Designing a minibinder against a bacterial PTS EIIA type-2 domain-containing protein

Target sequence: MQVCDILTAHQVSVASEQEGVVRSKADALRRLAALLATGQQGVKSEDIERVLAERERLQSTGVGSGVAIPHGAMEGVERLIGAVLLCPKPIDFDAIDGAPVSILVAVIGPKRATGEHLKTLARISRLLRDETFRRRLLGASTGRAAFELIAAEEGRSVS

Starting binder, 64 residues: SMLDELKDLLRELEKIQDTNPKAKGLAAATREIIAEVEAPGNEPKMAIMLITATGYVRNFLAAQ

Modelled complex:
Amino acid sequence: MQVCDILTAHQVSVASEQEGVVRSKADALRRLAALLATGQQGVKSEDIERVLAERERLQSTGVGSGVAIPHGAMEGVERLIGAVLLCPKPIDFDAIDGAPVSILVAVIGPKRATGEHLKTLARISRLLRDETFRRRLLGASTGRAAFELIAAEEGRSVS
Amino acid sequence: SMLDELKDLLRELEKIQDTNPKAKGLAAATREIIAEVEAPGNEPKMAIMLITATGYVRNFLAAQ
Repeated sequence: MQVCDILTAHQVSVASEQEGVVRSKADALRRLAALLATGQQGVKSEDIERVLAERERLQSTGVGSGVAIPHGAMEGVERLIGAVLLCPKPIDFDAIDGAPVSILVAVIGPKRATGEHLKTLARISRLLRDETFRRRLLGASTGRAAFELIAAEEGRSVS
Repeated sequence: SMLDELKDLLRELEKIQDTNPKAKGLAAATREIIAEVEAPGNEPKMAIMLITATGYVRNFLAAQ
């Protein structure tokens, strides 16, 4: 399963100064939960936000190099769903390397499909390891443009 | 260490994987995570992958 397979353009957002910058870790989780809830029947943004926050409290999902991968498993979700939030103004996220975060990729999955969840987290991590790709992604002016960059990168990266 | 704990949990999955397809799938994913964690240059990603994988495998085994 590729990263673009759990996304639509509606789950990808750029938080520019004109669109409203993300102010904090808590604000980032709230916005990601709203993106994840978009188009999902029977899944409330508030419940997703709670699940993301609960996982985040165990240890920050800020993996370093300006990247975080908030995630969790919850009832009422039947397949993996994803969201991307790009913060041109980076935020404090308690990342493992102490750096602020500008790229957040969130994943919510069913409690019964944890093998696929783990594989997807590893794929997101691998995709965002490439500094050149991170720079191109942060150059996107819209969520749609960012989504198209992710899809294109995975088309060239198919193993 | 948490990597050592995850390896122990993988051994538990392997004990039941021949008769439990979900355990087999989770074991395969766990081996992939361990390989990523042990690969050179992957240090910043280790904590996230380890803590999530450990929690998922523990919860799965507890439900057996």

The site combines a target helix, bearing Thr114, Leu118, Arg126 and Arg129, with a neighbouring surface around Val63 and His71. The binder meets it with helices 2 and 3. All structures and binding outcomes here are computed predictions, and none comes from an assay. Each mutant changes the current lead, meaning the best binder so far, and is compared with it.

1. Q: What would you expect I48L to do to binding? A: Probably weaken it, the prediction says. Binder Ile48, on helix 3, rests against target Thr61, Gly62 and Val63. Leucine differs only in branching, yet the mutant has no reliable placement, so contacts cannot explain the loss.

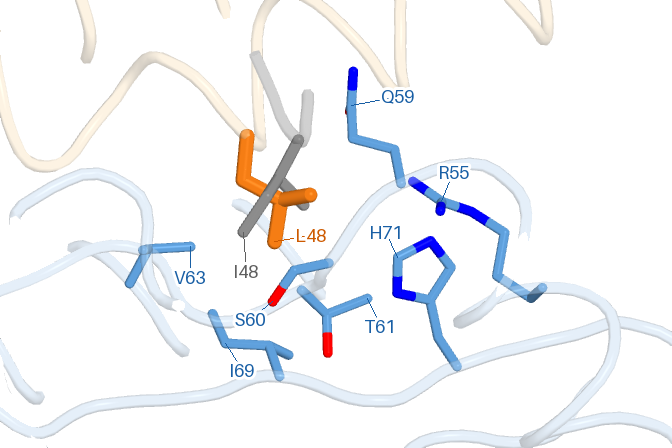
I48L, with the old side chain gray, the new one orange, and target residues including Thr61 and Val63 blue. Each close-up shows one of several predicted models, with close polar atoms joined by dashes; the text follows the consensus of the predictions, so the two can differ.

2. Q: Is complex formation favoured or disfavoured by Y56G? A: Disfavoured, as modelled. Binder Tyr56, on helix 3, lies against target Ala73, Thr114, His117 and Leu118 and hydrogen-bonds to His117. Glycine gives no convincing complex, plausibly because it removes the ring and loosens the helix.

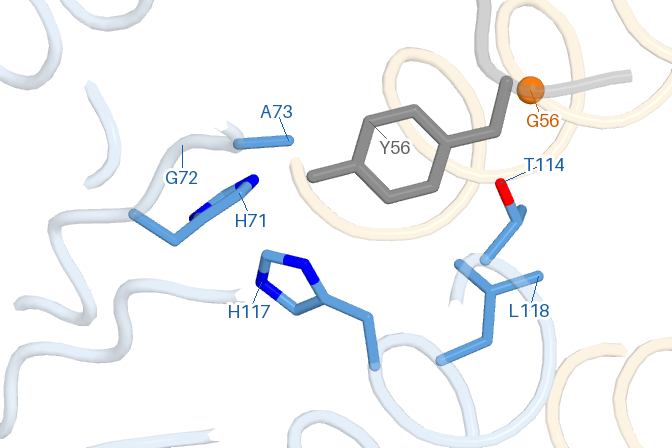
Y56G beside target Ala73, Thr114, His117 and Leu118.

3. Q: Do A29P, K45R, T52S and Y56E together favour binding or disfavour it? A: They are predicted to disfavour it. Binder Pro29 and Ser52 keep their predecessors' contacts, but Glu56 loses the hydrogen bond to target His117, and binder Arg45 brings positive charge close to target Arg129. Proline may also strain helix 2, though no single change can be blamed.

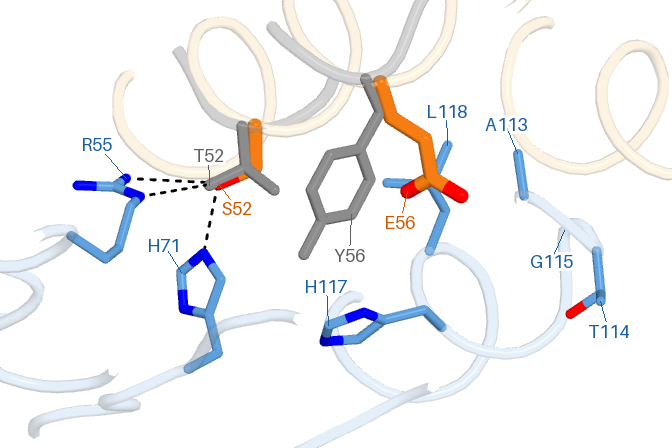
Y56E and T52S near target Arg55, His71, His117 and Leu118.

4. Q: What, if anything, should T52I do to binding strength? A: It is predicted to strengthen it. Binder Thr52, on helix 3, hydrogen-bonds to target Arg55 and His71. Isoleucine gives up those bonds and nestles against target Ile69 and His71, while binder Ile33, Met49 and Tyr56 gain contacts. Nonpolar packing seems to suit this patch better than a hydroxyl does. This mutant becomes the current lead.

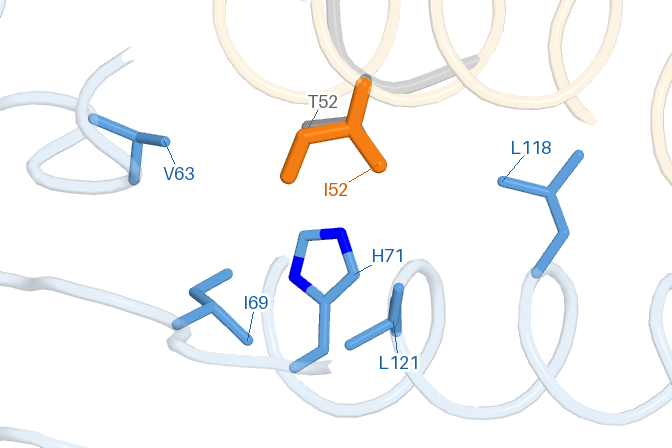
T52I near target Ile69 and His71, with the old binder laid onto the new pose.

5. Q: Is the complex favoured or disfavoured by L26Y, I48V and M49F? A: Strongly disfavoured in the prediction. In the current lead, Leu26 meets target Thr114, Ile48 meets target Val63, and Met49 lies along target Leu121, Ala122 and Ser125. The new rings may crowd the interface, but the mutant's position is too uncertain to tell.

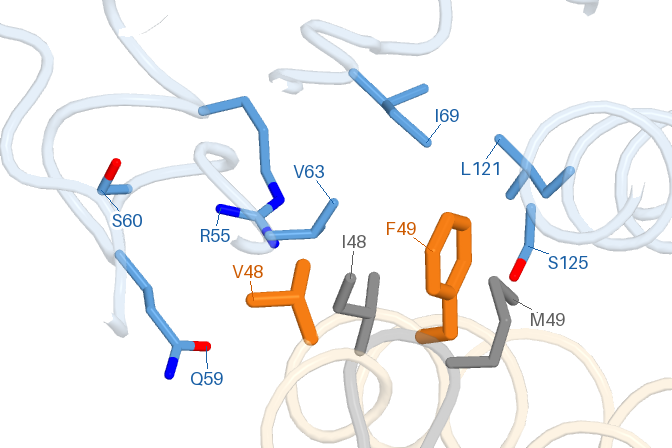
M49F and I48V near target Val63, Leu121 and Ser125.

6. Q: Do A29M, M46K, I48P and Y56V favour binding or disfavour it? A: They greatly disfavour it, as computed, and no dependable arrangement emerges. Binder Ala29 sits against target Leu118 and Lys119, where methionine may not fit. A proline in helix 3, a lysine near target Arg129 and the loss of the binder's Tyr56 ring are also suspects.

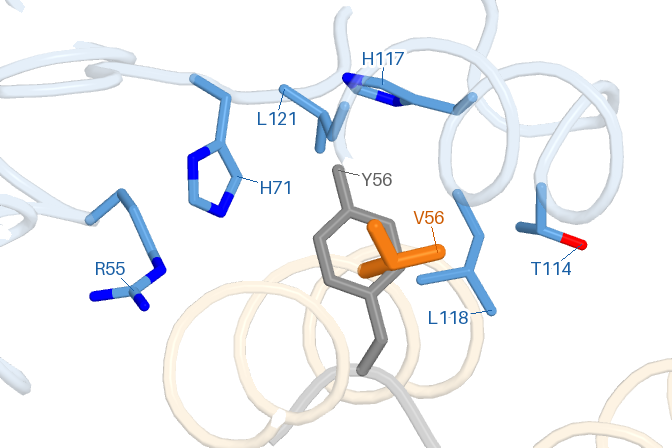
Y56V among target His71, Thr114, His117 and Leu121.

7. Q: How would you expect G25R, A29L, E32I and N59S to affect binding? A: The prediction is much weaker binding, with no trustworthy pose. Small binder residues facing target Gly115, Leu118 and Lys119 become bulky, and binder Glu32 can no longer form its salt bridge with Lys119. Either could matter. Binder Asn59 has no lasting contact to lose.

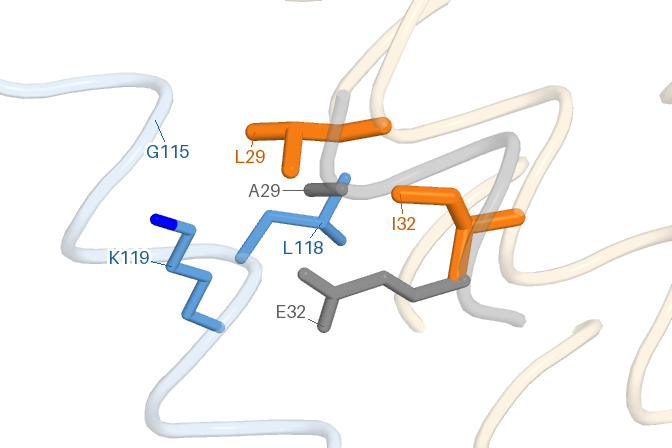
A29L and E32I opposite target Gly115, Leu118 and Lys119.

8. Q: Is complex formation favoured or disfavoured by G25S, M46N and I51R? A: Strongly favoured, as modelled. Binder Gly25 and Met46 only graze the target, whereas Ser25 hydrogen-bonds to the backbone of target Gly115, and Asn46 to target Arg129. Binder position 51 leaves target Gln59, and its arginine lies against target Val63 and Ile96, bonding to the Val63 backbone. These bonds may jointly outweigh some packing lost elsewhere. All three changes enter the current lead.

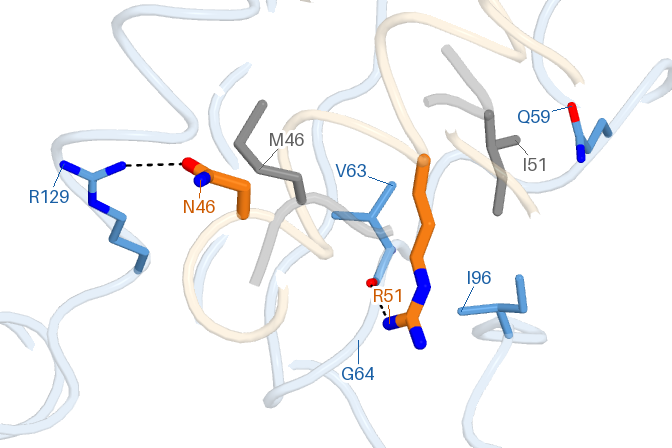
I51R and M46N with target Gln59, Val63, Ile96 and Arg129.

9. Q: Does M49E favour binding or disfavour it? A: Disfavours it, by prediction. Binder Met49, on helix 3, covers target Ala122, Ser125 and Arg126. Glutamate gains a salt bridge with Arg126 but leaves Ser125, and packing by binder Ala29, Ile48 and Arg51 thins. The charge pair apparently fails to repay that loss.

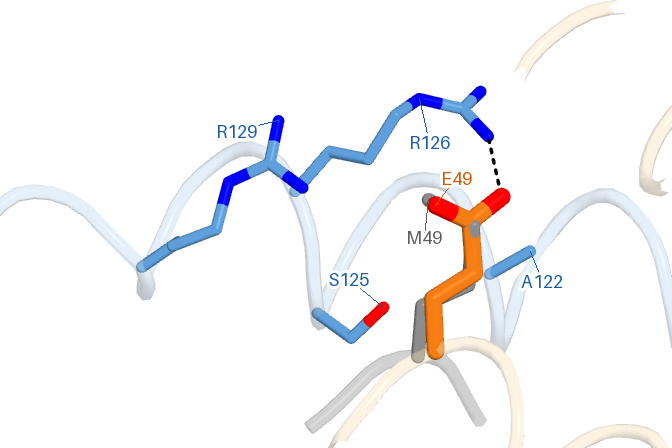
M49E beside target Ala122, Ser125 and Arg126.

10. Q: What would you expect M49Q to do to binding strength? A: Probably weaken it, according to the computation. Glutamine resembles methionine in length, but of its target partners retains only Arg126. Since both a charged and a neutral polar replacement fall short, the binder's Met49 probably contributes through its nonpolar character.

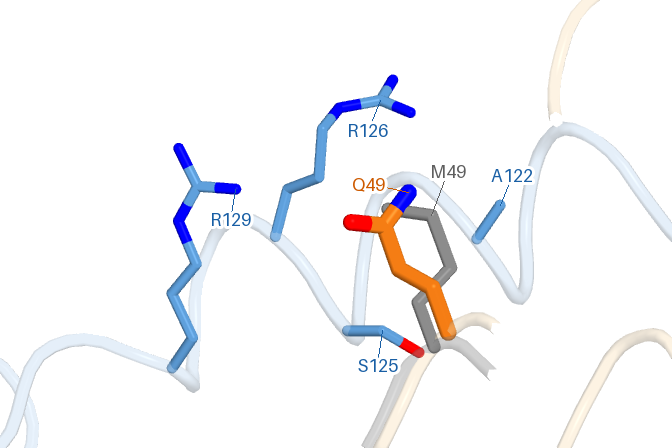
M49Q beside target Ala122, Ser125 and Arg126.

11. Q: Is the complex favoured or disfavoured by I33V, K45R and I48L? A: Disfavoured in the model, and the binder moves. Its shorter Val33 loses target Ala122, its Arg45 approaches the like charges of target Arg129 and Arg134, and its Leu48 trades target Val67 and Ser125 for Gln59 and Thr61. Binder Glu32 gains salt bridges, but Lys22 and Ser25 lose their hydrogen bonds, which may loosen that end of helix 2.

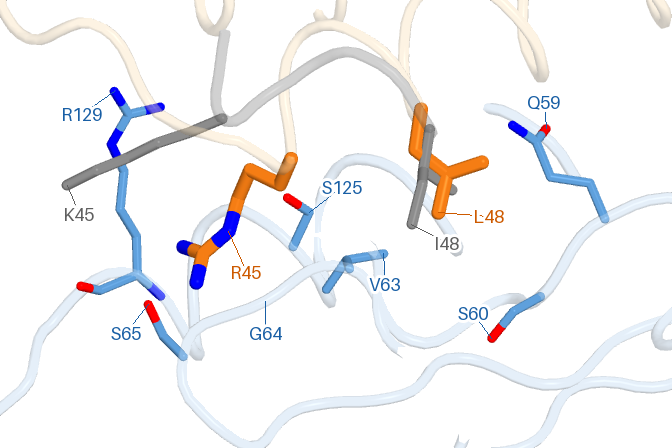
I48L and K45R near target Gln59, Val63 and Arg129, with the old binder laid onto the new pose.

12. Q: Do L26I, I33L, E36K and F60I favour binding or disfavour it? A: They are predicted to disfavour it sharply. The three nonpolar replacements keep their target partners. Binder Glu36, however, forms a salt bridge with target Arg126, and lysine finds no stable contact. Charge reversal is a likely cause, although it is not tested alone and binder Met49, Arg51 and Ile52 also lose contacts.

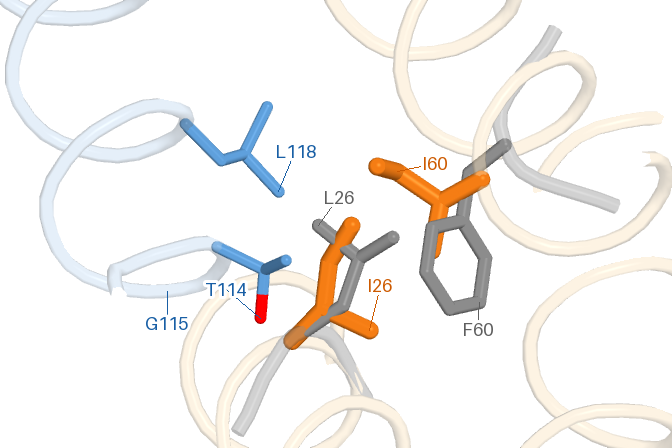
L26I and F60I near target Thr114, Gly115 and Leu118.

13. Q: What should K22M, P40D, K45R and I48L do to binding? A: The computed answer is that they strengthen it. Binder Met22 keeps lysine's contacts with target Arg112 and Thr114, and binder Asp40, like the proline, makes no steady contact. The binder's Arg45 leans on target Arg129 despite their like charges, while its Leu48 keeps target Val63 and Val67 and exchanges Ser125 for Gly64 and Arg129. K45R and I48L both appear in earlier losing mutants, so context seems to matter. All four changes pass into the current lead.

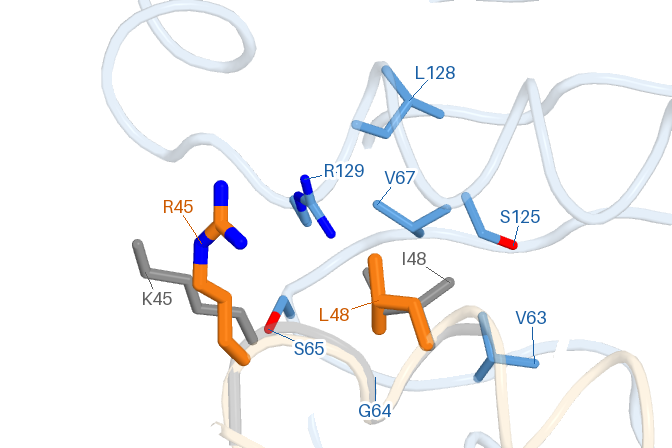
I48L and K45R with target Val63, Gly64, Val67 and Arg129.

14. Q: Is complex formation favoured or disfavoured by N46E, A53I and V57Y? A: Heavily disfavoured, the prediction says. Binder Glu46 replaces a hydrogen bond to target Arg129 with salt bridges to Arg126 and Arg129. Binder Ile53 and Tyr57 press on target Leu118, which their predecessors only brush. These apparent gains do not explain the result, though binder Ile33 loses target Ala122, perhaps through crowding.

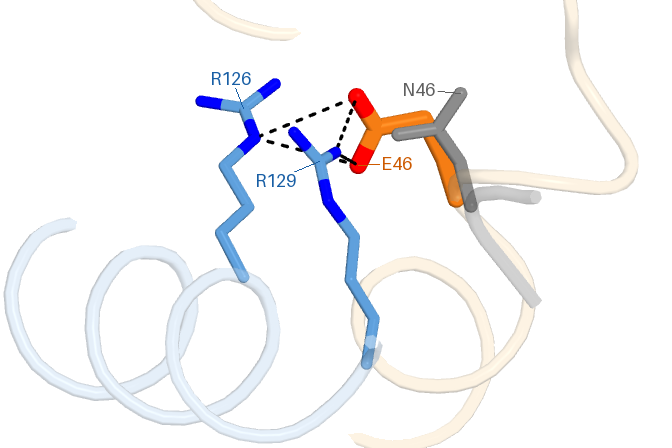
N46E facing target Arg126 and Arg129.

15. Q: Do M22L, S25A, I52V and N59P favour binding or disfavour it? A: They greatly disfavour it, as modelled, and the binder shifts. Its Leu22 and Ala25 lack the hydrogen bonds to target Thr114 and Gly115. Its Val52 scarcely reaches the target, whereas isoleucine meets target Val63, Ile69, His71 and Leu121. Binder Pro59 loses asparagine's contact with target Leu58 and may distort helix 3.

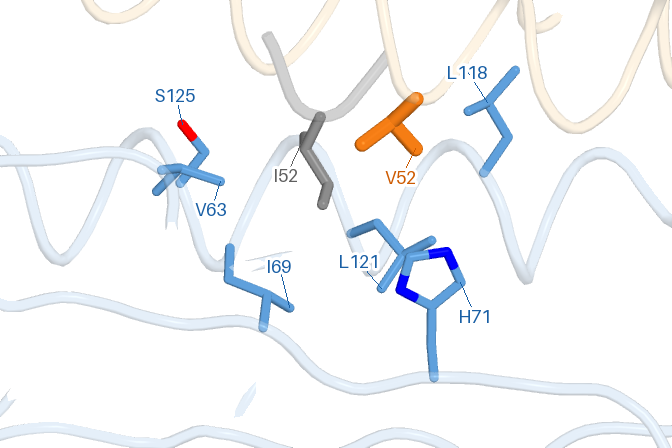
I52V among target Val63, Ile69, His71 and Leu121.

16. Q: What would you expect R45M to do to binding, if anything? A: It is predicted to weaken it greatly. Methionine removes the like-charge pairing with target Arg129 and touches target Val63, Val67, Ser125, Leu128 and Arg129. But the binder repositions, its Met22 letting go of target Thr114 and its Leu48 of target Gly64. The local gain seems to cost the wider fit, and the current lead stands.

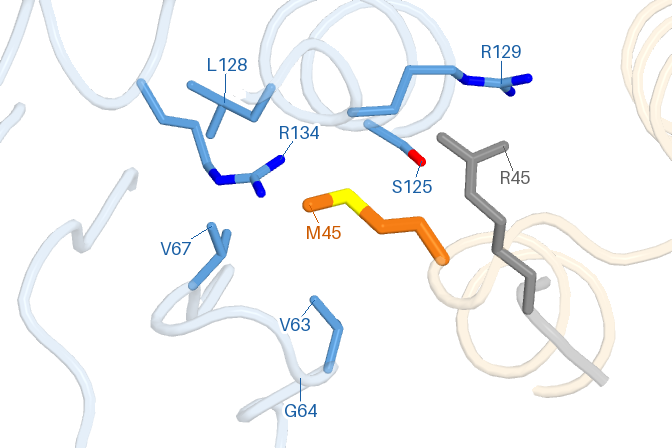
R45M near target Val63, Val67, Leu128 and Arg129, with the old binder laid onto the new pose.

The best design overall is mutant 13, which carries K22M, G25S, P40D, K45R, M46N, I48L, I51R and T52I. It is predicted to bind far better than the starting binder, and its interface is modelled with confidence.

Final sequence: SMLDELKDLLRELEKIQDTNPMAKSLAAATREIIAEVEADGNEPRNALMLRIATGYVRNFLAAQ

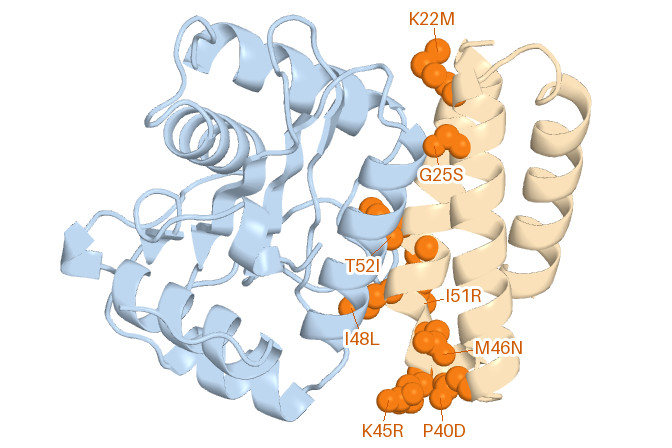
The whole final complex, with the target pale blue, the binder pale orange and side chains that differ from the start as orange spheres.

Against this target, the predictions favour a nonpolar core on binder helix 3. Single changes give the clearest evidence: isoleucine at 52 against target Ile69 and His71, methionine at 49 over target Ala122 and Ser125, and tyrosine at 56 beside target His117 and Leu118. On helix 2, binder Leu26, a small Ala29 and Ile33 add packing around that same leucine.

Around the core, the predictions favour polar partners, although this evidence comes from grouped changes. Binder Ser25 and Arg51 bond to the target backbone, as binder Asn46 does to target Arg129, and the backbone of binder Met22 holds target Thr114. Binder Glu32 and Glu36 pair with target Lys119 and Arg126. At binder position 45 arginine fares far better than methionine, while leucine at 48 succeeds only in some company.

The predictions argue against polar replacements for binder Met49 and against stripping away Tyr56. Less directly, they discourage prolines within the contact helices, bulk at binder positions 29, 53 and 57, a shorter side chain at 52 and positive charge at 36. An added contact or salt bridge is not expected to help if it dislodges the rest of the interface.